# Substitutions in a minibinder against a putative phage repressor

The target is a putative phage repressor from Burkholderiaceae, possibly a single domain of it.

Target sequence: MAESRTRKQKEVPSWVGEEAAALSKLFAEKSKLSQAEFGARYEIGSQGMVWQYLNGHRPLNISAATAFATGLGVTIPAFSPRLAAEIERAYAKVRGSTDHGLSEAALKVIDAVRKADNAGEPETTFKMILRMLPEEGEPVARMNP

Starting binder: SDAALRAAVSKMSFEQLLSFSKQLAKEGASFNVAKQVVEVIDAKEDLSEKEVEALKEILLKAIEKAPDD

This is the structural model for those sequences.
Amino acid sequence: MAESRTRKQKEVPSWVGEEAAALSKLFAEKSKLSQAEFGARYEIGSQGMVWQYLNGHRPLNISAATAFATGLGVTIPAFSPRLAAEIERAYAKVRGSTDHGLSEAALKVIDAVRKADNAGEPETTFKMILRMLPEEGEPVARMNP
Amino acid sequence: SDAALRAAVSKMSFEQLLSFSKQLAKEGASFNVAKQVVEVIDAKEDLSEKEVEALKEILLKAIEKAPDD
Repeated sequence: MAESRTRKQKEVPSWVGEEAAALSKLFAEKSKLSQAEFGARYEIGSQGMVWQYLNGHRPLNISAATAFATGLGVTIPAFSPRLAAEIERAYAKVRGSTDHGLSEAALKVIDAVRKADNAGEPETTFKMILRMLPEEGEPVARMNP
Repeated sequence: SDAALRAAVSKMSFEQLLSFSKQLAKEGASFNVAKQVVEVIDAKEDLSEKEVEALKEILLKAIEKAPDD
């Protein structure tokens, strides 16, 4: 009764091929390395392992996607919106676990400060921001600065 | 030579492909040979999905371990 064809009906999700095609295009456009060299440099694996990812014979995971993104100088959403969303969900879960009780507005300020620091804002900018916040030791219903 | 390999594989039965795939894995097939066998098998319509998956399990592992070209 069980036919060997049962797995064809549940086989490769369309995103495996779509991600592989997008990744292959980026690889062809941006990599100056062979598949073998790329796999070794970014610790993906052998030439055969890289070939499998690029041709949809091995679905991407977060580790491989991170390595490809790093080596190609692109972001993960450029070839795998699926994994980008998974990473965002995982980050939100961890942030909620460690940042619980913070308002949406407070989270936006934290994000803005992170971006400013990454952009090279001078230390005096952050000192001015701190002056806008309650001083240490003041009674607060929320987090102390 | 690539055309000859692809033509030969395209004519093989599942049992012949299973034996061939096991031999390639045992002897350490070149990356180019093993990947072409996978490509032909993947497109082969006279194999069931289960048969393709069984062959690919062997061949993809061999490809992963093949010496780089």

All structures and outcomes here come from computation, not from experiment.

## The loops and helix 4

Problem 1. Is L47P/D69S in the binder harmful or helpful?

Solution. Very harmful, the prediction says. Binder Leu47, in a loop, has no stable target contact, while terminal Asp69 rests against target Gln47 and hydrogen-bonds to it through its backbone. The variant has no reliable placement on the target. Proline may distort the loop, but this step cannot separate the substitutions. The starting design remains the baseline, the best design so far.

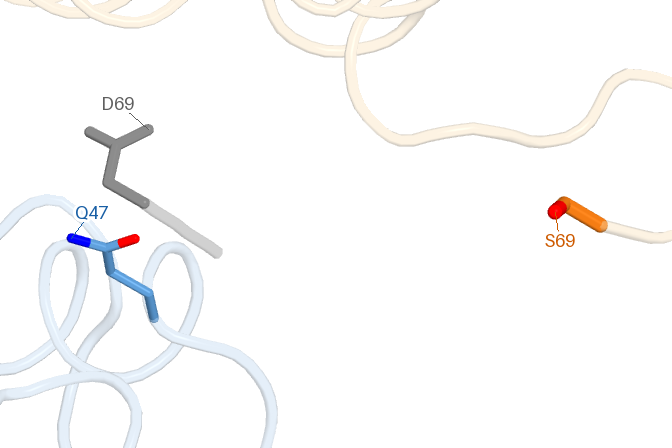
D69S is overlaid on the earlier pose near target Gln47, with the old side chain gray, the new one orange and the target blue. Each close-up shows one of several predicted models, with close polar atoms joined by dashes; the text goes by what most predictions agree on, which may be fewer bonds.

Problem 2. Does L47D/L60Q/D69S hold the target more firmly than the baseline does?

Solution. No, far less firmly in the model. Binder Leu60, on helix 4, lies against target Gln52 and His57, with a backbone hydrogen bond to Gln52. Making both leucines polar could weaken the interface and the fold, but no dependable complex emerges to show this.

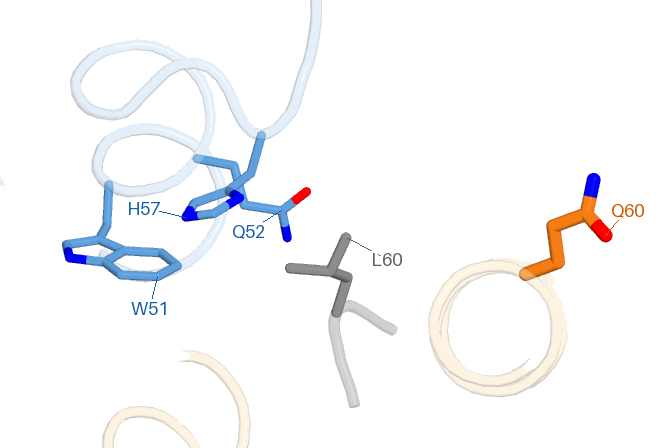
L60Q is overlaid on the earlier pose beside target Trp51, Gln52 and His57.

Problem 3. I63M: good idea or bad idea for binding?

Solution. Good idea; predicted affinity rises. Binder Ile63, on helix 4, contacts target Gly48 and Trp51. Methionine keeps these and also reaches Gln52, so its longer, flexible, unbranched side chain probably fits the surface better. I63M enters the baseline.

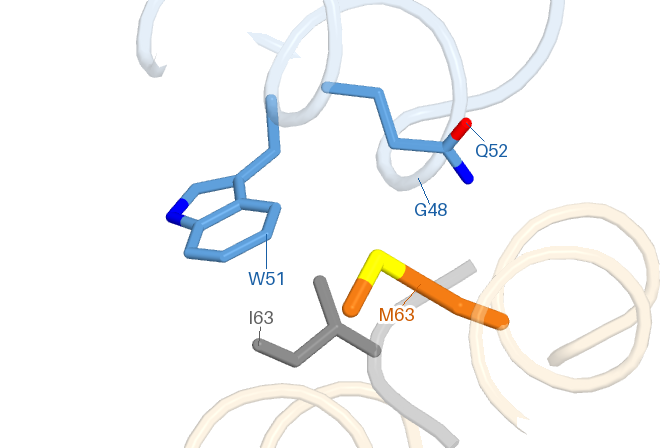
I63M is shown with target Gly48, Trp51 and Gln52.

## Around target Trp51 and Arg58

Problem 4. Is E39Y/E64Y/P67Q expected to increase affinity?

Solution. No; a large decrease is expected. Binder Glu39, on helix 3, leans on target Trp51. Binder Glu64, on helix 4, contacts target Met49, bonds to Ser46 through its backbone and forms a salt bridge with Arg58. Tyrosine cannot supply that charge, which may help explain why the binder finds no convincing position. The replaced loop proline has no lasting target contact.

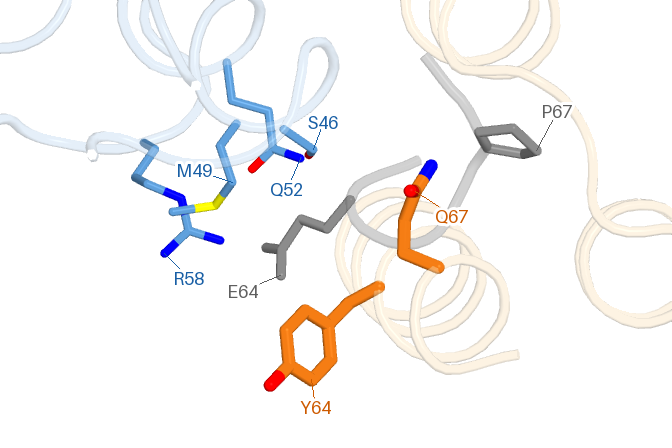
E64Y/P67Q is overlaid on the earlier pose with target Ser46, Met49, Gln52 and Arg58.

Problem 5. Rate E39Q/D46V: helps, hurts or neutral?

Solution. It hurts predicted binding badly. Glutamine preserves the shape of binder Glu39 beside target Trp51, and binder Asp46 only grazes target Arg5 from its loop. Both substitutions remove negative charge facing an arginine-bearing target, but with the new arrangement uncertain, the cause stays open.

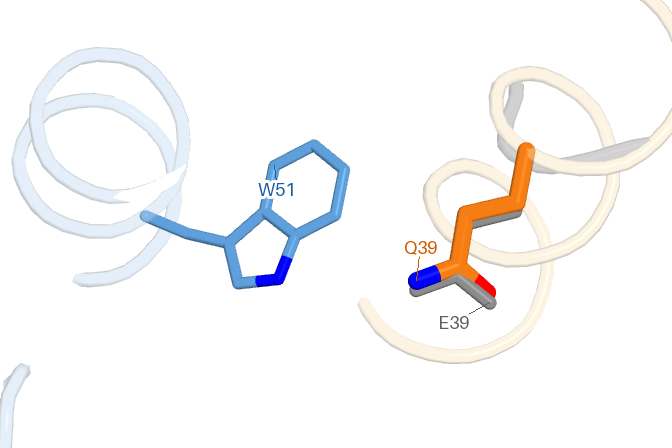
E39Q is overlaid on the earlier pose beside target Trp51.

Problem 6. Is K35Y/L47M harmful or helpful?

Solution. Very harmful, according to the model. Binder Lys35, on helix 3, lies against target Trp51, where a lysine's long hydrocarbon stem can suit an aromatic ring. Tyrosine may be too bulky there, although the change at binder Leu47 could also matter. No trustworthy binding mode remains.

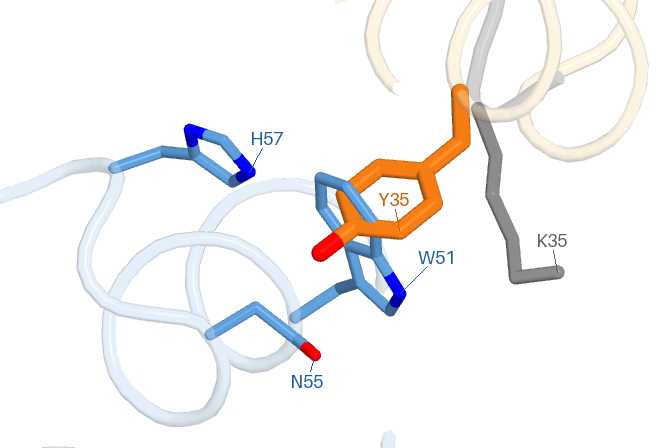
K35Y is overlaid on the earlier pose with target Trp51, Asn55 and His57.

Problem 7. Does F31N/K35S/K56A give a firmer hold than the baseline?

Solution. No, a much weaker one is predicted. Binder Phe31, on helix 3, covers target Gln47, Gly48 and Trp51; binder Lys35 also meets Trp51; and binder Lys56, on helix 4, hydrogen-bonds to target His57. The smaller replacements plausibly strip away both packing and polar bonding, and the model cannot place the variant with confidence.

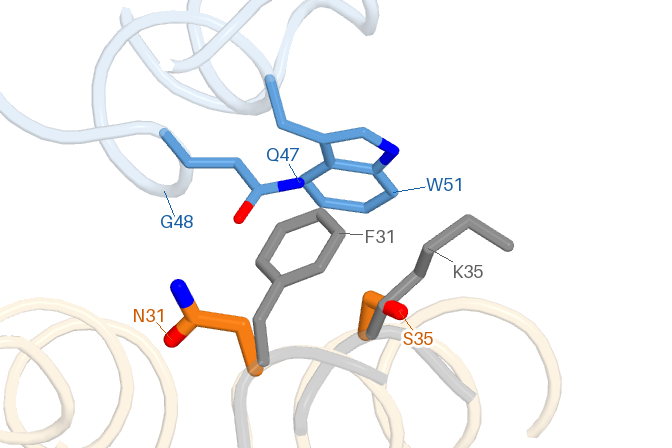
F31N/K35S is overlaid on the earlier pose with target Gln47, Gly48 and Trp51.

Problem 8. D46E/E49N/E64Q: good idea or bad idea?

Solution. Bad idea; predicted binding drops sharply, leaving no reliable complex. D46E merely lengthens an acidic loop residue. E49N, on helix 4, removes a charge close to the similarly charged target Glu11, but E64Q removes the charge paired with target Arg58. That loss may outweigh any relief.

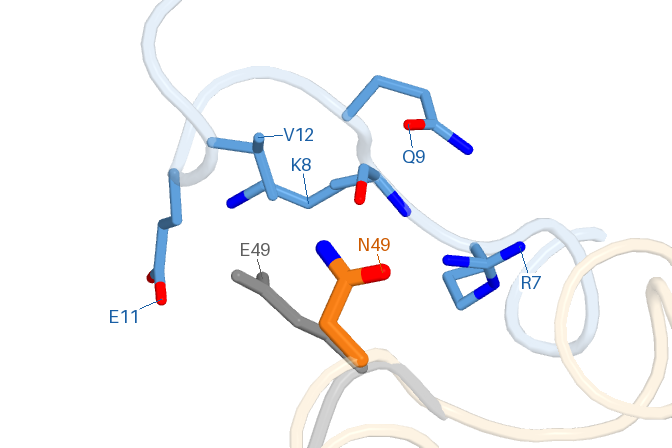
E49N is overlaid on the earlier pose near target Arg7 and Glu11.

Problem 9. Is V38F/E45P/L60M expected to increase affinity?

Solution. No; a decrease is expected. On binder helix 3, Phe38 keeps valine's contact with target Trp51 and adds His57. However, binder Met60 loses leucine's contact with His57, and loop residue Pro45 gives up glutamate's faint contact with target Arg5, Thr6 and Arg7. Binder Lys56 also loses its bond to His57, and binder Met63 leaves target Gly48 and Gln52. Together, the substitutions seem to unsettle helix 4.

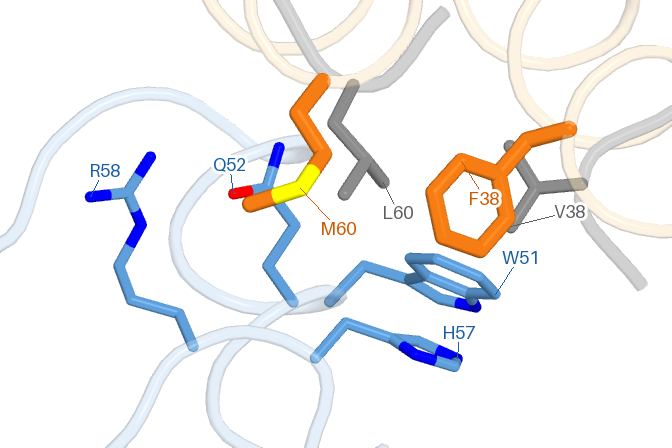
L60M and V38F are shown with target Trp51, Gln52, His57 and Arg58.

## Outlying positions and the helix 4 face

Problem 10. Rate A7K/S19K/Q36N: helps, hurts or neutral?

Solution. It helps, by prediction. These positions, on binder helices 1, 2 and 3, make no steady target contact before or after, so contacts do not explain the gain. An indirect effect on the fold is possible. All three substitutions join the baseline.

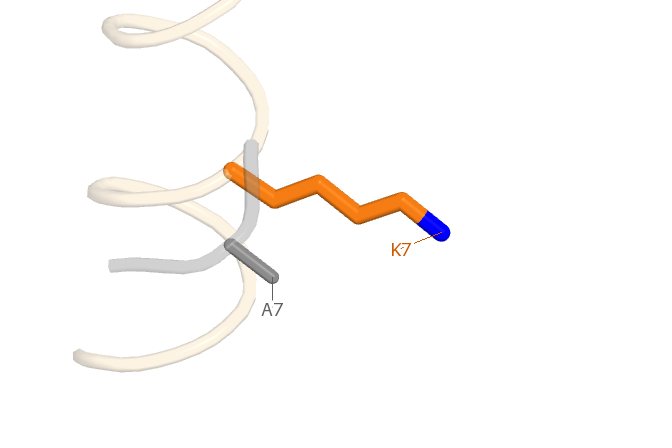
A7K is shown, with no target residue close enough to draw.

Problem 11. Is V52E/E53L/L60F harmful or helpful?

Solution. Very harmful, the computation suggests. On binder helix 4, Glu52 loses valine's packing against target Arg7, despite having the opposite charge to arginine. Leu53 removes an acid near target Glu11. Phe60 still touches target Gln52 and His57 but lacks the backbone bond to Gln52.

Binder Glu64 gains a hydrogen bond to target Gln52, while binder Lys56, Met63 and Asp68 lose their contacts with target His57, Gln52 and Gln47, respectively. These scattered losses suggest a shifted fit.

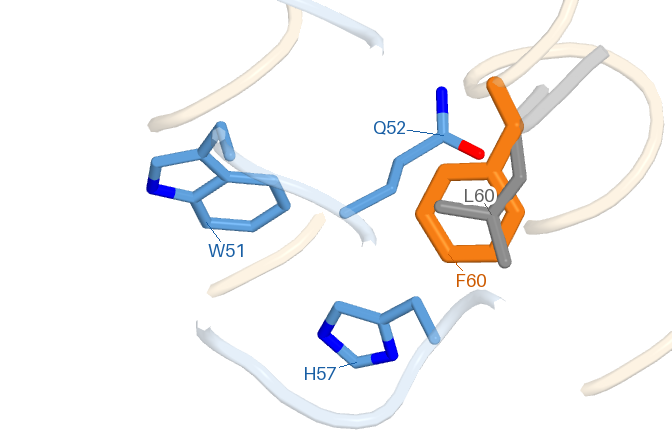
L60F is shown with target Trp51, Gln52 and His57.

Problem 12. Does F31Y/E53A/E64K bind more firmly than the baseline?

Solution. No, far less firmly in the prediction, with no credible placement. F31Y adds a hydroxyl to the ring facing target Gly48 and Trp51, and E53A removes the acid near target Glu11. E64K puts a positive charge where the salt bridge to target Arg58 forms. Repulsion is a plausible contributor, though not isolated.

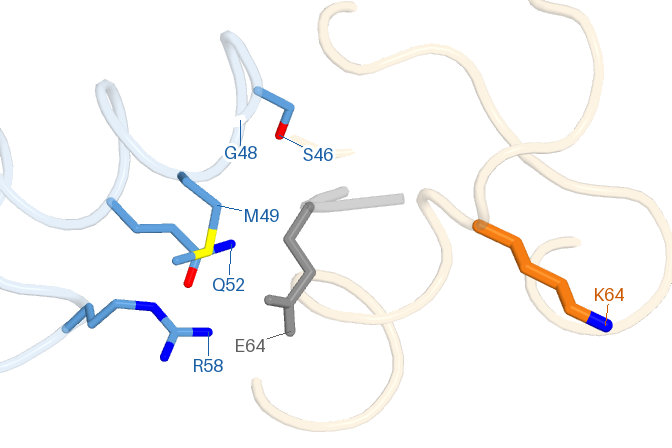
E64K is overlaid on the earlier pose with target Ser46, Met49, Gln52 and Arg58.

Problem 13. S48D/M63L/A66L: good idea or bad idea?

Solution. Bad idea; modelled binding falls steeply, and the position of the binder becomes uncertain. Binder loop residues Ser48 and Ala66 only brush target Arg7 and Ser46, respectively. Leucine at 63, branched like the original isoleucine, may lack methionine's reach to target Gln52, but the loop substitutions could equally be responsible.

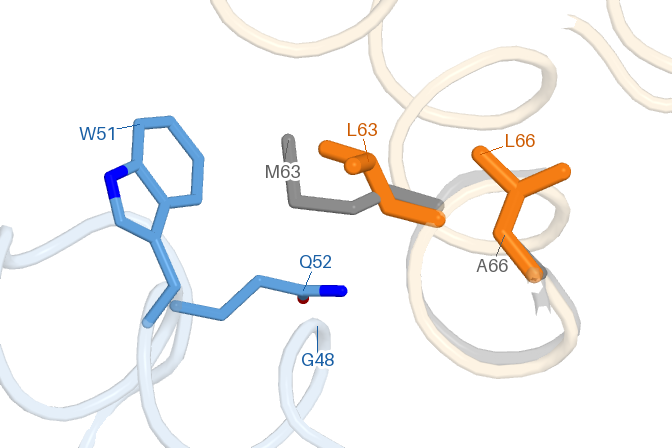
M63L and A66L are shown with target Gly48, Trp51 and Gln52.

## The periphery and helix 3

Problem 14. Is L47I expected to increase affinity?

Solution. No; a decrease is expected. Binder Leu47 now lightly touches target Arg7, and Ile47 makes a backbone hydrogen bond to it, so the contacts do not account for the decline. Branching next to the backbone may disturb the loop. Leucine stays.

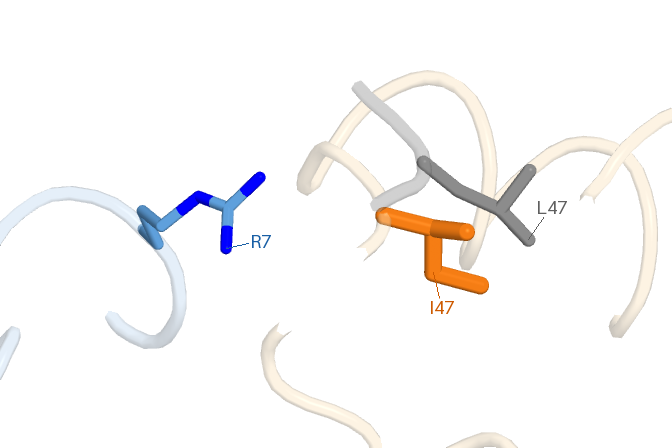
L47I is shown beside target Arg7.

Problem 15. Rate A8R/V37T: helps, hurts or neutral?

Solution. It helps predicted binding. Neither position, on binder helices 1 and 3, holds a target contact before or after. Elsewhere, binder Glu49 is no longer close to target Glu11, which may ease repulsion. Both substitutions are carried forward, and neither can be credited alone.

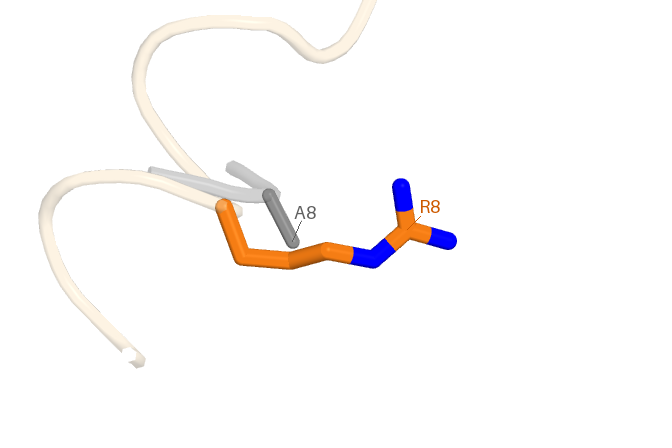
A8R is shown, with no target residue near enough to draw.

Problem 16. Is D46Y/D69S harmful or helpful?

Solution. Neither, apparently: predicted binding holds about steady. Binder position 46 has no regular target contact with either side chain. Binder Ser69 keeps the backbone bond to target Gln47 and adds side-chain hydrogen bonding, without net benefit. This tolerance hints that the other substitutions drive the losses in steps 1 and 2, although the baseline differs there. The pair is not adopted.

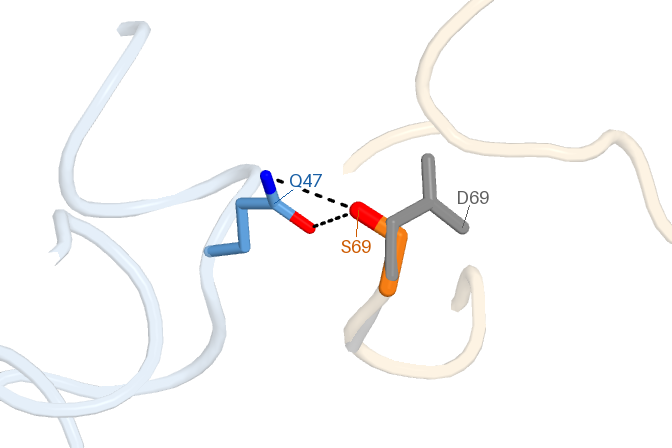
D69S is shown beside target Gln47.

Problem 17. Does K35I leave the target more firmly bound?

Solution. No, much less firmly, the model says. Binder Ile35 still contacts target Trp51, while binder Asp68 loses its packing against target Gln47. Lysine's length, flexibility or charge may suit the tryptophan ring better than a short, branched hydrocarbon does. That reading also fits the losses in the tyrosine and serine variants.

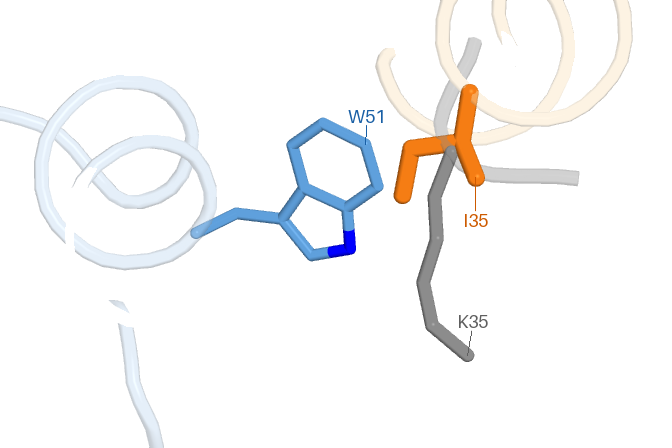
K35I is shown against target Trp51.

## What the predictions favor

The best design is the baseline from step 15, carrying A7K/A8R/S19K/Q36N/V37T/I63M. Its predicted binding is far better than that of the start, and its interface is modelled with confidence.

Final binder: SDAALRKRVSKMSFEQLLKFSKQLAKEGASFNVAKNTVEVIDAKEDLSEKEVEALKEILLKAMEKAPDD

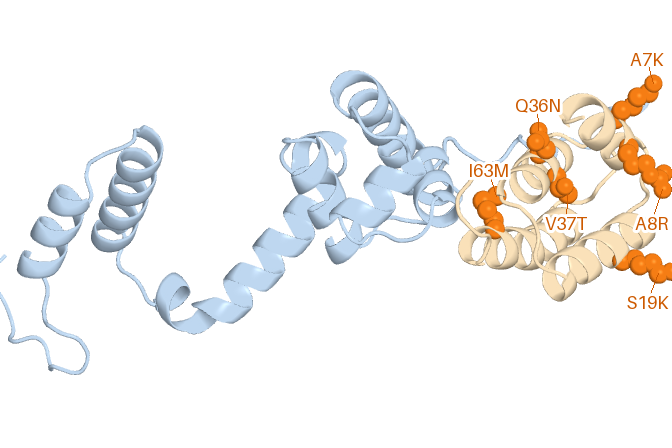
The final complex shows the target in pale blue and the binder in pale orange, with side chains that differ from the start as orange spheres.

The predictions favor surrounding target Trp51 and neighboring Gly48 with an aromatic ring at binder position 31, long charged side chains at 35 and 39, and flexible methionine at 63. Single substitutions support Lys35, Met63 and the loop's Leu47; the other preferences rest on contacts and combined changes.

Along binder helix 4, they favor Val52 against target Arg7, Lys56 bonding to His57, Leu60 against Gln52 and His57, and an acid at 64 for Arg58. The backbones of binder Asp42 and Lys44 also bond to target Arg7, while the binder's tail meets target Ala36 and Gln47 and tolerates serine at 69.

The changes to avoid are replacing binder Lys35 or Leu47, removing the charge at 64, and shrinking the side chains around target Trp51. An added hydrogen bond need not improve predicted binding, whereas substitutions away from the interface sometimes do.